# A nanobody against an EfeO-type cupredoxin-like protein

The target is an EfeO-type cupredoxin-like domain-containing protein from Betaproteobacteria.

Target sequence: MAEPRIPARRTPARAWLLASLLALVWTLLPRSALAHDDGHATATTHVVTLEGMQFVPATLEAKPGERIEWVNKDLVPHTVTSTFGAFDSHSIAPGASWTYTADKPGSYPYTCQFHPGMLGTVVVR

Starting nanobody (both chains are numbered sequentially): QVQLAESGGGLVQAGGSLRLSCAASGRPISTYNMGWFRQAPGKERDFVAGIVSSDGEAYYADSVKGRFTITRDNYKNTLYLQMDSLKPEDTAVYYCKGIKYFYGTGGKYEVWGQGTLVTVSS

Predicted complex (target, then binder):
């Protein structure tokens, strides 16, 4: 069975509780949090696209605590799989995304488990 | 599949050096992404250094970069970690890890050694 369509979402990237704060119906402008618009959303989210069988950009720099969202723009599934086992998105379906929080300073190579020629690096500093 | 055995840990003064070895048996380490991890008391197991199977390129946590050097000897089937300029913060149990991904179908094989204790005294 080769249908790895499981979107391995590590965080709820665009949505938070729709509590009745009476503030608004907030459609997905950058920070998806609903209840506390200013106190919790300090971390930058970087975007890497999965496109043309490549990670774009191939090397991404982030600071500790920042988030990285991989968005699959190809028509085939991909993974974001750390070379030494630090993270694994599992299958990211076409049109889906996966988010990871970069906590530990260092350099972390990764690849697509379906397409070993797809190479990327996350540098956290 | 593969079995890993670490050695070379011990007690050392701050500023000193140690070399850890990870002897592998069963399978060639050249076919695995190989790495060193460490676990200090009360902390999670943290990445220290790794070496990519296909091209031999080395990667390091920032806390050890410039002080530690990972190498592999495919002939002896052994992974090494040279640790220089040791600090008390480097005190931990050090683990060797091998990981092989099965591309195309998904899946992985992962193996850890038993660990070797490194204690760095002030």
């Amino acid at each position: 069975m080769a249908e790895p369509r499981i979107p391995a979402r590590r965080t709820p990237a665009r949505a938070w509780l729709l509590a009745s704060l009476l503030a608004l119906v907030w459609t997905l402008l950058p920070r998806s949090a609903l209840a506390h618009d200013d106190g919790h959303a300090t971390a930058t989210t970087h975007v890497v696209t999965l496109e043309g069988m490549q990670f774009v950009p191939a090397t991404l720099e982030a600071k500790p605590g920042e988030r990285i969202e991989w968005v699959n723009k190809d028509l085939v599934p991909h993974t974001v799989t750390s070379t030494f086992g630090a993270f694994d998105s599992h299958s990211i379906a076409p049109g889906a995304s996966w988010t990871y929080t970069a906590d530990k300073p260092g350099s972390y190579p990764y690849t697509c488990q379906f397409h070993p020629g797809m190479l990327g690096t996350v540098v956290v500093r | 599949q593969v079995q890993l055995a670490e050695s070379g840990g011990g007690l050392v003064q701050a500023g000193g050096s140690l070399r850890l070895s990870c002897a592998a048996s069963g399978r060639p380490i050249s076919t695995y992404n190989m790495g060193w991890f460490r676990q200090a008391p009360g902390k999670e197991r943290d990445f220290v250094a790794g070496i990519v199977s296909s091209d031999g390129e080395a990667y390091y946590a920032d806390s050890v970069k410039g002080r530690f050097t990972i190498t592999r000897d495919n002939y002896k089937n052994t992974l090494y970690l040279q640790m220089d300029s040791l600090k008390p913060e480097d005190t931990a149990v050090y683990y060797c890890k091998g990981i092989k991904y099965f591309y195309g179908t998904g899946g992985k094989y992962e193996v850890w050694g038993q660990g070797t204790l490194v204690t760095v005294s002030s």

All structures and binding outcomes here come from computation, not measurement.

## The aromatic residues of CDR2 and CDR3

The first candidate is Y59R+G107V. The binder's Tyr59 rests against target Phe84, Ser107 and Pro109, while the backbone of its Gly107 hydrogen-bonds to target Gln113. This binder is predicted to bind far more weakly than the starting design, which remains the reference. No reliable pose emerges. Losing the flat ring or stiffening CDR3 could each be responsible.

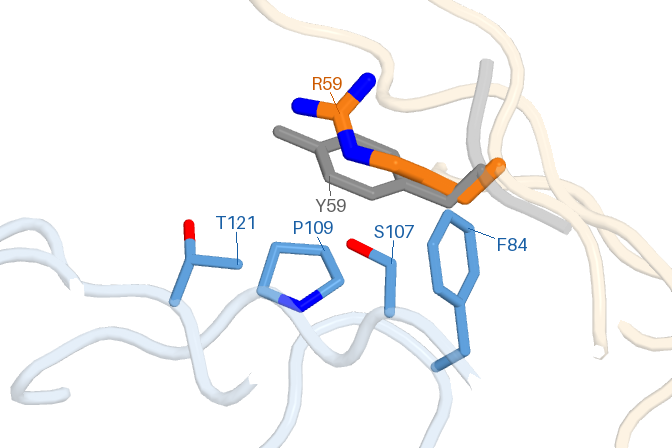
Y59R near target Phe84, Ser107 and Pro109, with the old side chain gray, the new one orange and target residues blue. These views use one predicted model apiece and draw its polar contacts as dashes; only those that persist from model to model count as bonds in the text.

In T31S+Y101F, binder Thr31 has no consistent contact, whereas Tyr101 lies against target Thr81, Thr83 and Gln113 and hydrogen-bonds to the Ser82 backbone. The modelled interaction is stronger, and this becomes the reference. Ser31 stays off the target. Phe101 gives up the hydrogen bond but adds target Thr111 to its packing. Binder Lys108 gains a salt bridge to target Asp88, and Gly107 loses its backbone bond. A plain ring may fit better among the threonine methyl groups, though the two replacements are not separated.

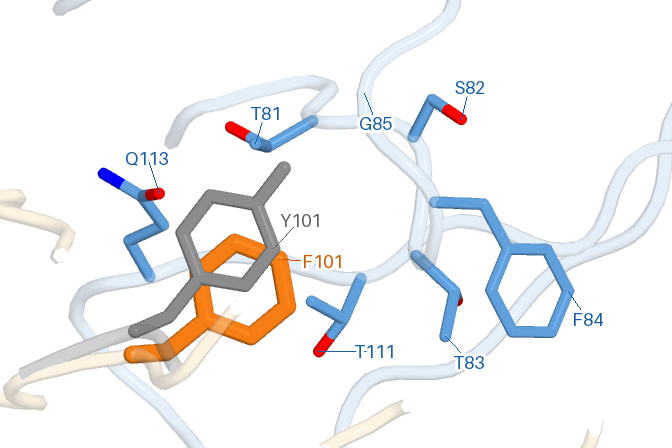
Y101F among target Thr81, Ser82, Thr83, Thr111 and Gln113.

I51L+F101Q changes that same ring, along with binder Ile51, which only grazes target Phe84. In the modelled complex, the variant binds far less favorably than the reference. Leu51 still grazes Phe84 and binder Phe37 now meets it, but Gln101 merely brushes target Thr81, Ser82, Thr111 and Gln113. The likely cause is that a flexible amide cannot supply the ring's broad nonpolar face.

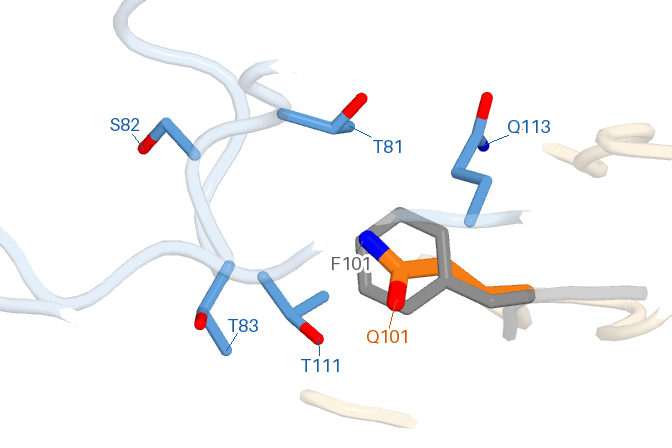
F101Q beside target Thr81, Ser82, Thr83, Thr111 and Gln113.

Y59K+Y103F alters binder Tyr59, on the target's Phe84, Ser107 and Pro109 patch, and Tyr103, which lies along target Gln113, His115 and Pro116. Predicted affinity is lost. Phe103 keeps its neighbors and binder Phe37 reaches Phe84, while Lys59 holds Phe84 and Pro109 but loses Ser107. Thinner packing at 59 is a plausible cause, although the missing hydroxyl at 103 may also count.

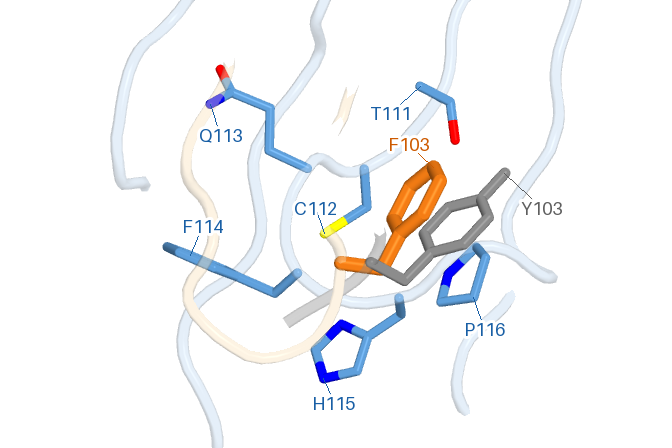
Y103F beside target Thr111, Gln113, His115 and Pro116.

## Around the target's Phe84

Next is G50L+G107P, where binder Gly50 lightly touches target Phe84 and Gly107 lightly touches Gln113. In the prediction, this variant may well bind far less tightly than the reference, and it finds no dependable pose. Leucine could crowd Phe84, while proline could distort CDR3.

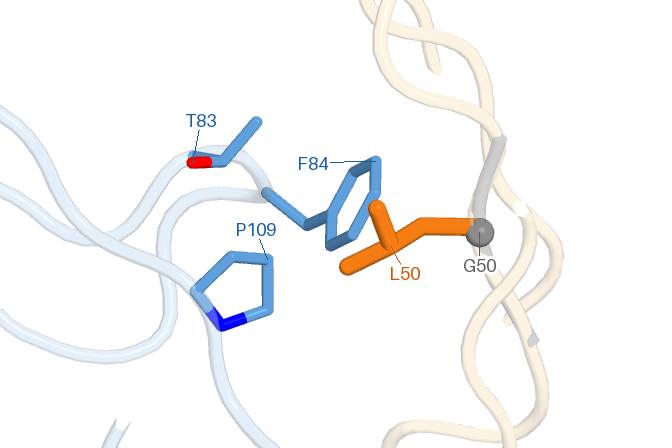
G50L near target Thr83, Phe84 and Pro109, with the variant laid onto the earlier design's pose.

G50E changes only that glycine beside target Phe84. Against the reference, the computed result is far worse. The binder adopts a different pose, with Glu50 against target Asp74 and Leu75, uncomfortably near the aspartate's like charge. I infer that the original site has no room for this side chain, and burying a carboxylate would add to the cost.

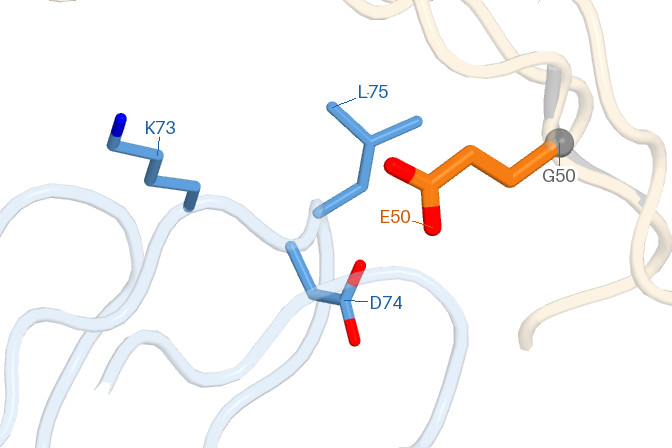
G50E near target Lys73, Asp74 and Leu75, with the old binder laid onto the new pose.

I99P replaces a binder isoleucine that presses against target Phe84. Predicted binding is much weaker, and the complex has no convincing arrangement. Proline offers less hydrophobic reach and removes a backbone NH, so both the packing and the base of CDR3 probably suffer.

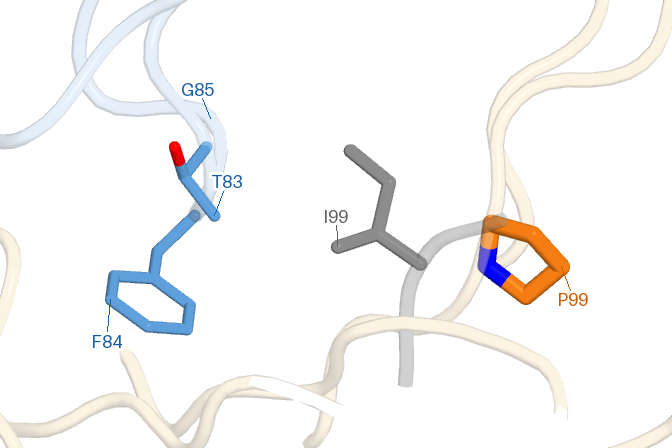
I99P beside target Thr83, Phe84 and Gly85.

V52Y+I99S changes binder Val52 and Ile99, both in contact with target Phe84. The computed interaction is far weaker than the reference's, again without a trustworthy pose. Tyrosine may overfill one side of the pocket while serine leaves a polar gap on the other, and either could suffice.

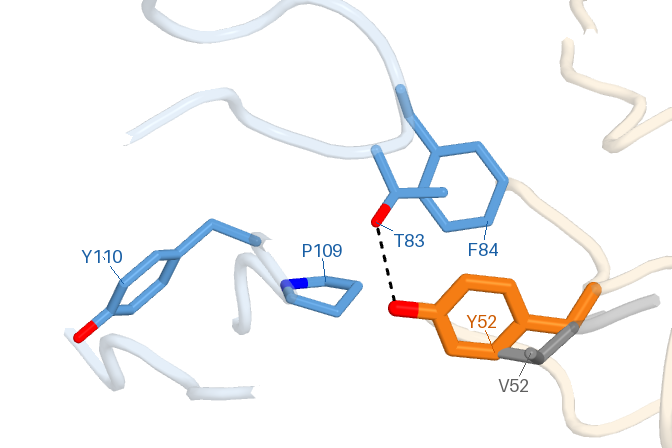
V52Y near target Thr83, Phe84, Pro109 and Tyr110.

## CDR3 along Gln113 and Asp88

In D55N+G107T, binder Asp55 has no lasting contact and Gly107 skims target Gln113. The variant is predicted to bind more favorably and becomes the reference. Asn55 remains free and Thr107 still only skims Gln113, but binder Tyr103 now also meets target Phe114. A subtle change in loop shape may help, as may removing a charge. Position 107 evidently accepts a branched side chain, which shifts suspicion for the first candidate toward Y59R.

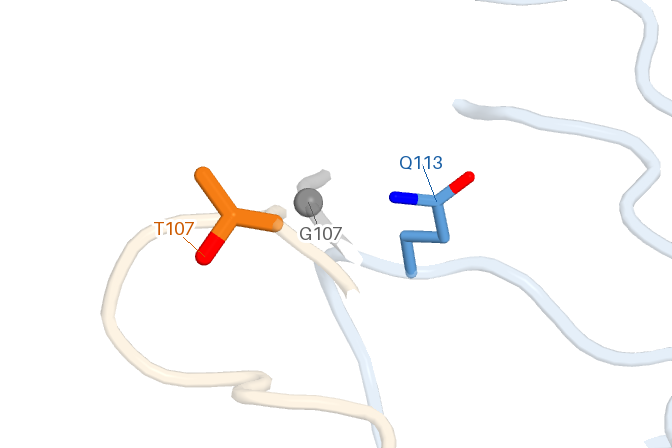
G107T beside target Gln113.

K108D reverses the charge of the binder lysine paired with target Asp88. The prediction is a loss of affinity. Asp108 finds a salt bridge to target Arg5 and a hydrogen bond to Gln113, but sits near Asp88. Binder Gly104 gains a backbone bond to Gln113, Val52 leaves Phe84, Tyr103 trades Phe114 for Cys112, and Lys97 shifts its backbone partner from Gly85 to Phe84. The new bonds apparently do not repay the lost pairing with Asp88.

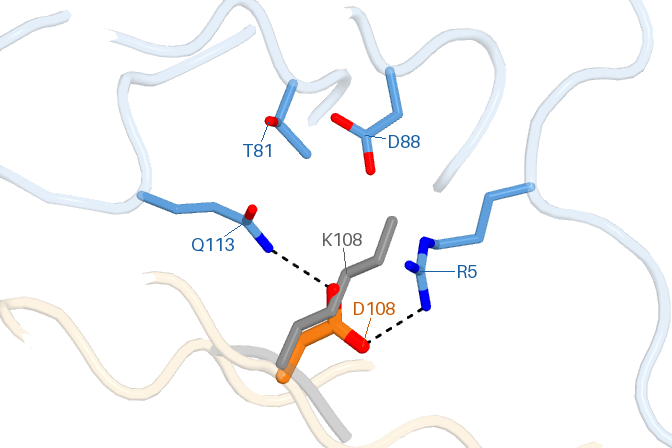
K108D among target Arg5, Thr81, Asp88 and Gln113.

F101L replaces the binder ring spanning target Thr81, Thr83, Thr111 and Gln113. This variant may well bind less tightly, according to the model. Leu101 retains only Thr81. Binder Gly104 and Thr107 gain backbone bonds to Gln113, but Tyr103 exchanges Phe114 and His115 for Cys112, and Lys97 loses its bond to Gly85. Hydrophobicity alone seems insufficient here without the ring's breadth.

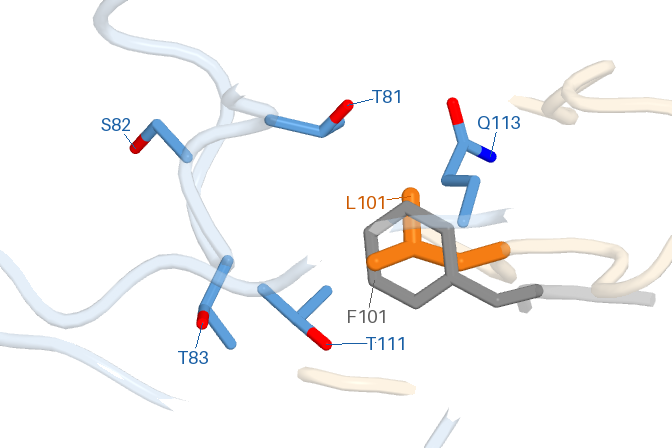
F101L beside target Thr81, Thr83, Thr111 and Gln113.

F102D changes the neighboring binder phenylalanine, which has only glancing contact with target Gln113. The computed outcome is better, making this the reference. Asp102 touches Gln113 just as lightly, so the contacts do not explain the gain. A largely exposed position may simply suit a small charged group.

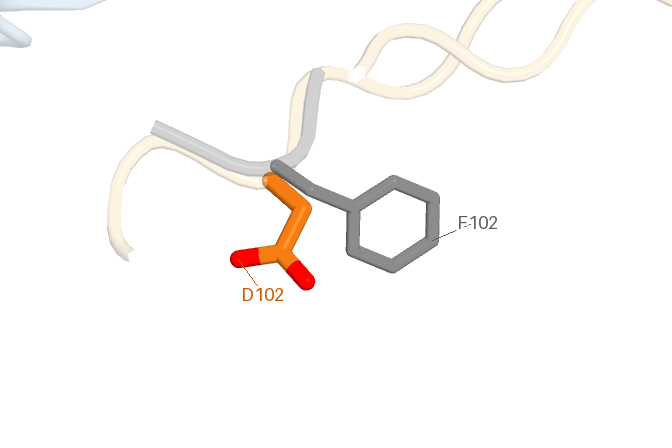
F102D, with no target residue close enough to be drawn.

## The Phe84 pocket and the CDR3 loop

G50L now appears alone, at the binder glycine bordering target Phe84. This binder is predicted to bind far more weakly than the reference, with no settled pose. Leucine is therefore disruptive without proline at 107, supporting the idea that Gly50 leaves space for the target's ring.

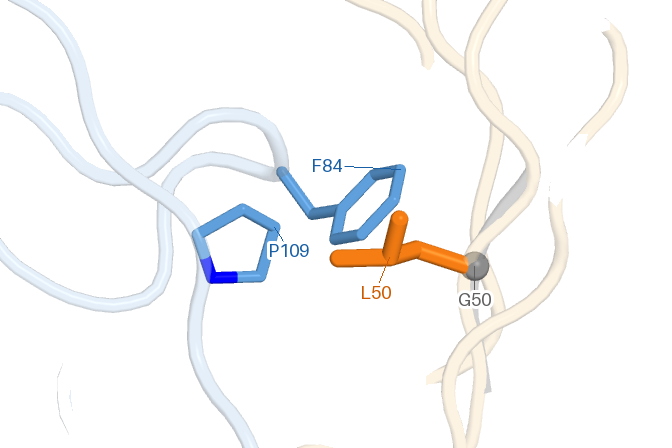
G50L near target Phe84 and Pro109, with the variant laid onto the earlier design's pose.

D102N+K108I neutralizes binder Asp102, which brushes target Gln113, and Lys108, the partner of target Asp88. The modelled interaction is weaker. Asn102 makes no stable contact, and Ile108 leans on Gln113 with no salt bridge. This agrees with K108D in suggesting that the positive charge matters, though Asn102 may share the cost.

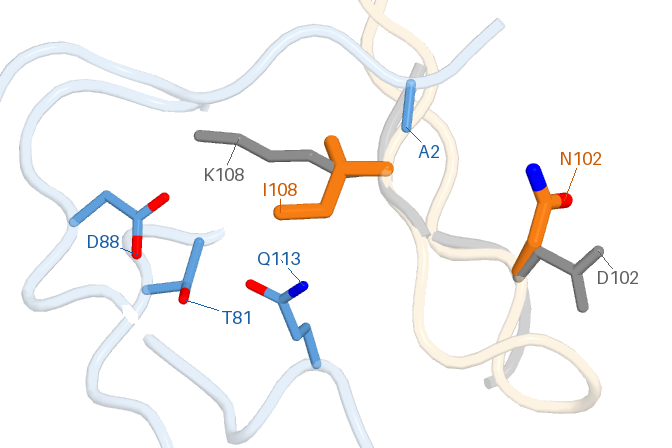
K108I and D102N, shown with target Thr81, Asp88 and Gln113.

F101H+E110V changes the binder ring in the target's threonine patch, plus binder Glu110, which sits near the like-charged target Glu3. The variant is predicted to bind far less favorably and cannot be placed with confidence. Removing a repulsion ought to help, so I suspect the smaller, polar histidine, but valine could also disturb the loop.

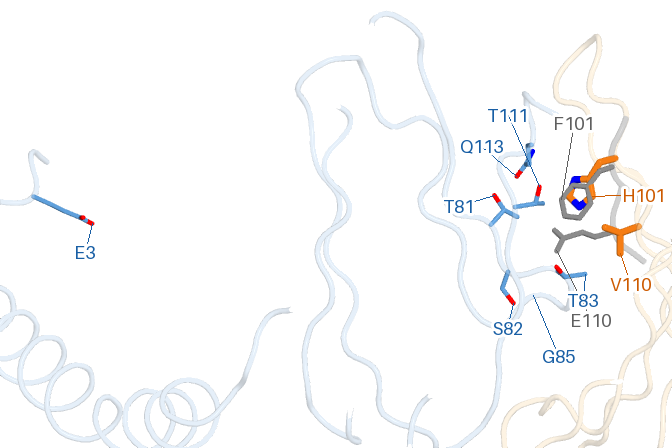
F101H and E110V, shown with target Glu3, Thr81, Thr83, Thr111 and Gln113.

F101K+G106S again replaces that ring, together with binder Gly106, whose backbone hydrogen-bonds to target Gln113. Expected affinity drops sharply, and no clear pose remains. Lysine probably brings an unpaired charge into a site suited to a ring, while serine may restrict the turn that reaches Gln113.

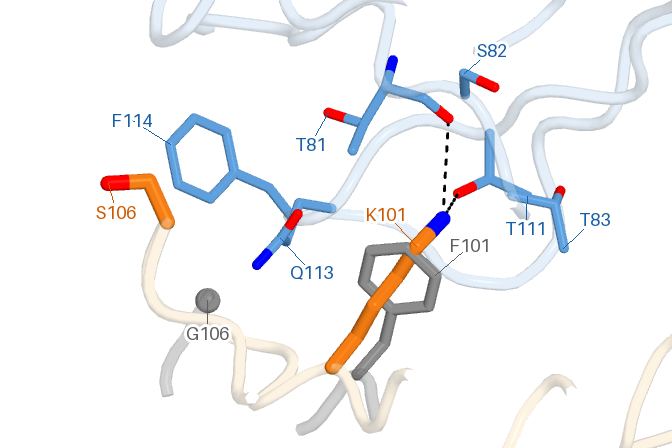
F101K and G106S, shown with target Thr81, Thr83, Thr111, Gln113 and Phe114.

I51V+D102Q concerns two marginal contacts, binder Ile51 with target Phe84 and Asp102 with target Gln113. As computed, this variant may well bind less tightly than the reference. Both contacts stay marginal and binder Lys108 adds packing against Gln113, so the contacts offer no explanation. Both candidates that remove Asp102 fare worse, hinting that its charge helps, but each carries another replacement.

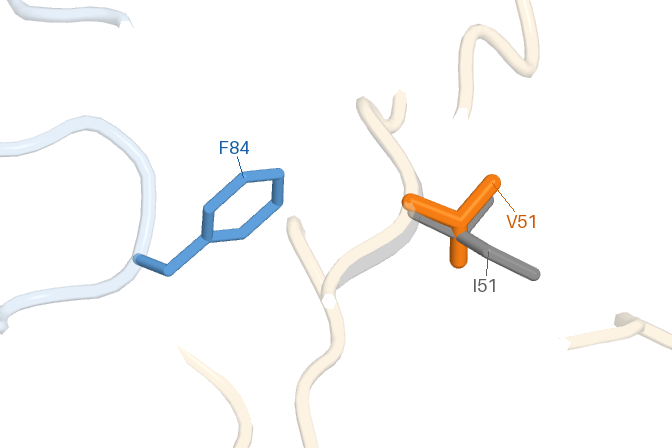
I51V beside target Phe84.

G50W+V52Y enlarges binder Gly50, at the edge of target Phe84, and Val52, which sits against it. The predicted result is far worse than the reference, with no credible pose. Two large rings most likely occupy the space that Phe84 needs.

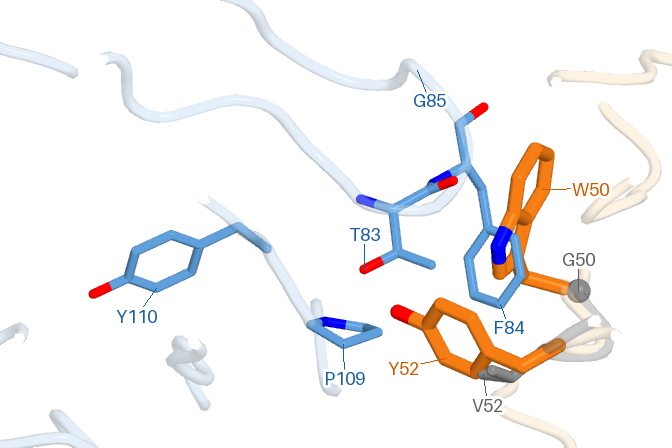
V52Y and G50W near target Thr83, Phe84, Pro109 and Tyr110, with the variant laid onto the earlier design's pose.

## The whole interface

The best design carries T31S+D55N+Y101F+F102D+G107T. It is predicted to bind far better than the starting nanobody, with a confidently modelled interface.

Final sequence: QVQLAESGGGLVQAGGSLRLSCAASGRPISSYNMGWFRQAPGKERDFVAGIVSSNGEAYYADSVKGRFTITRDNYKNTLYLQMDSLKPEDTAVYYCKGIKFDYGTGTKYEVWGQGTLVTVSS

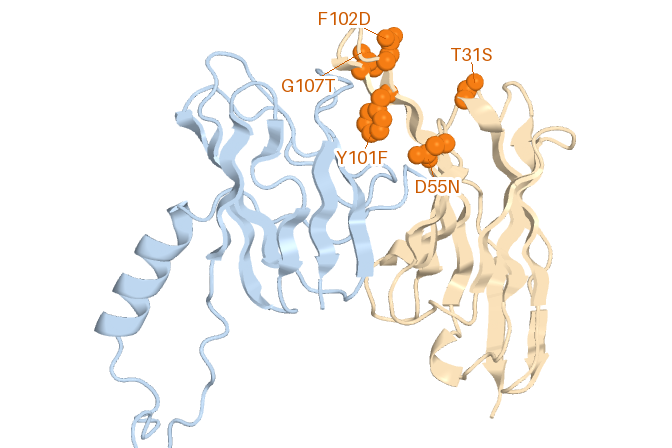
The final complex, with the target pale blue, the binder pale orange and side chains that differ from the start as orange spheres.

The predictions favor a binder that cups target Phe84 with Asn33, Phe47, Val52, Tyr59 and Ile99, leaving Gly50 free of a side chain. They disfavor bulk or charge at 50 and proline at 99. Candidates with a large ring at 52 or a basic residue at 59 also fare worse, though always alongside another replacement.

In CDR3, the predictions favor phenylalanine at 101 across target Thr81, Thr83, Thr111 and Gln113, over aliphatic, polar or charged alternatives. Binder Tyr103 covers the target from Gln113 to Pro116 and hydrogen-bonds to Thr111, while the Gly106 backbone holds Gln113. Aspartate suits the peripheral position 102, and threonine is accepted at 107.

Around the rim, the modelled complex pairs binder Asp46 with target Lys104 and binder Asp62 with target Arg125, though neither is varied here. The predictions favor keeping a positive side chain at binder position 108, facing target Asp88, and avoiding a negative one there.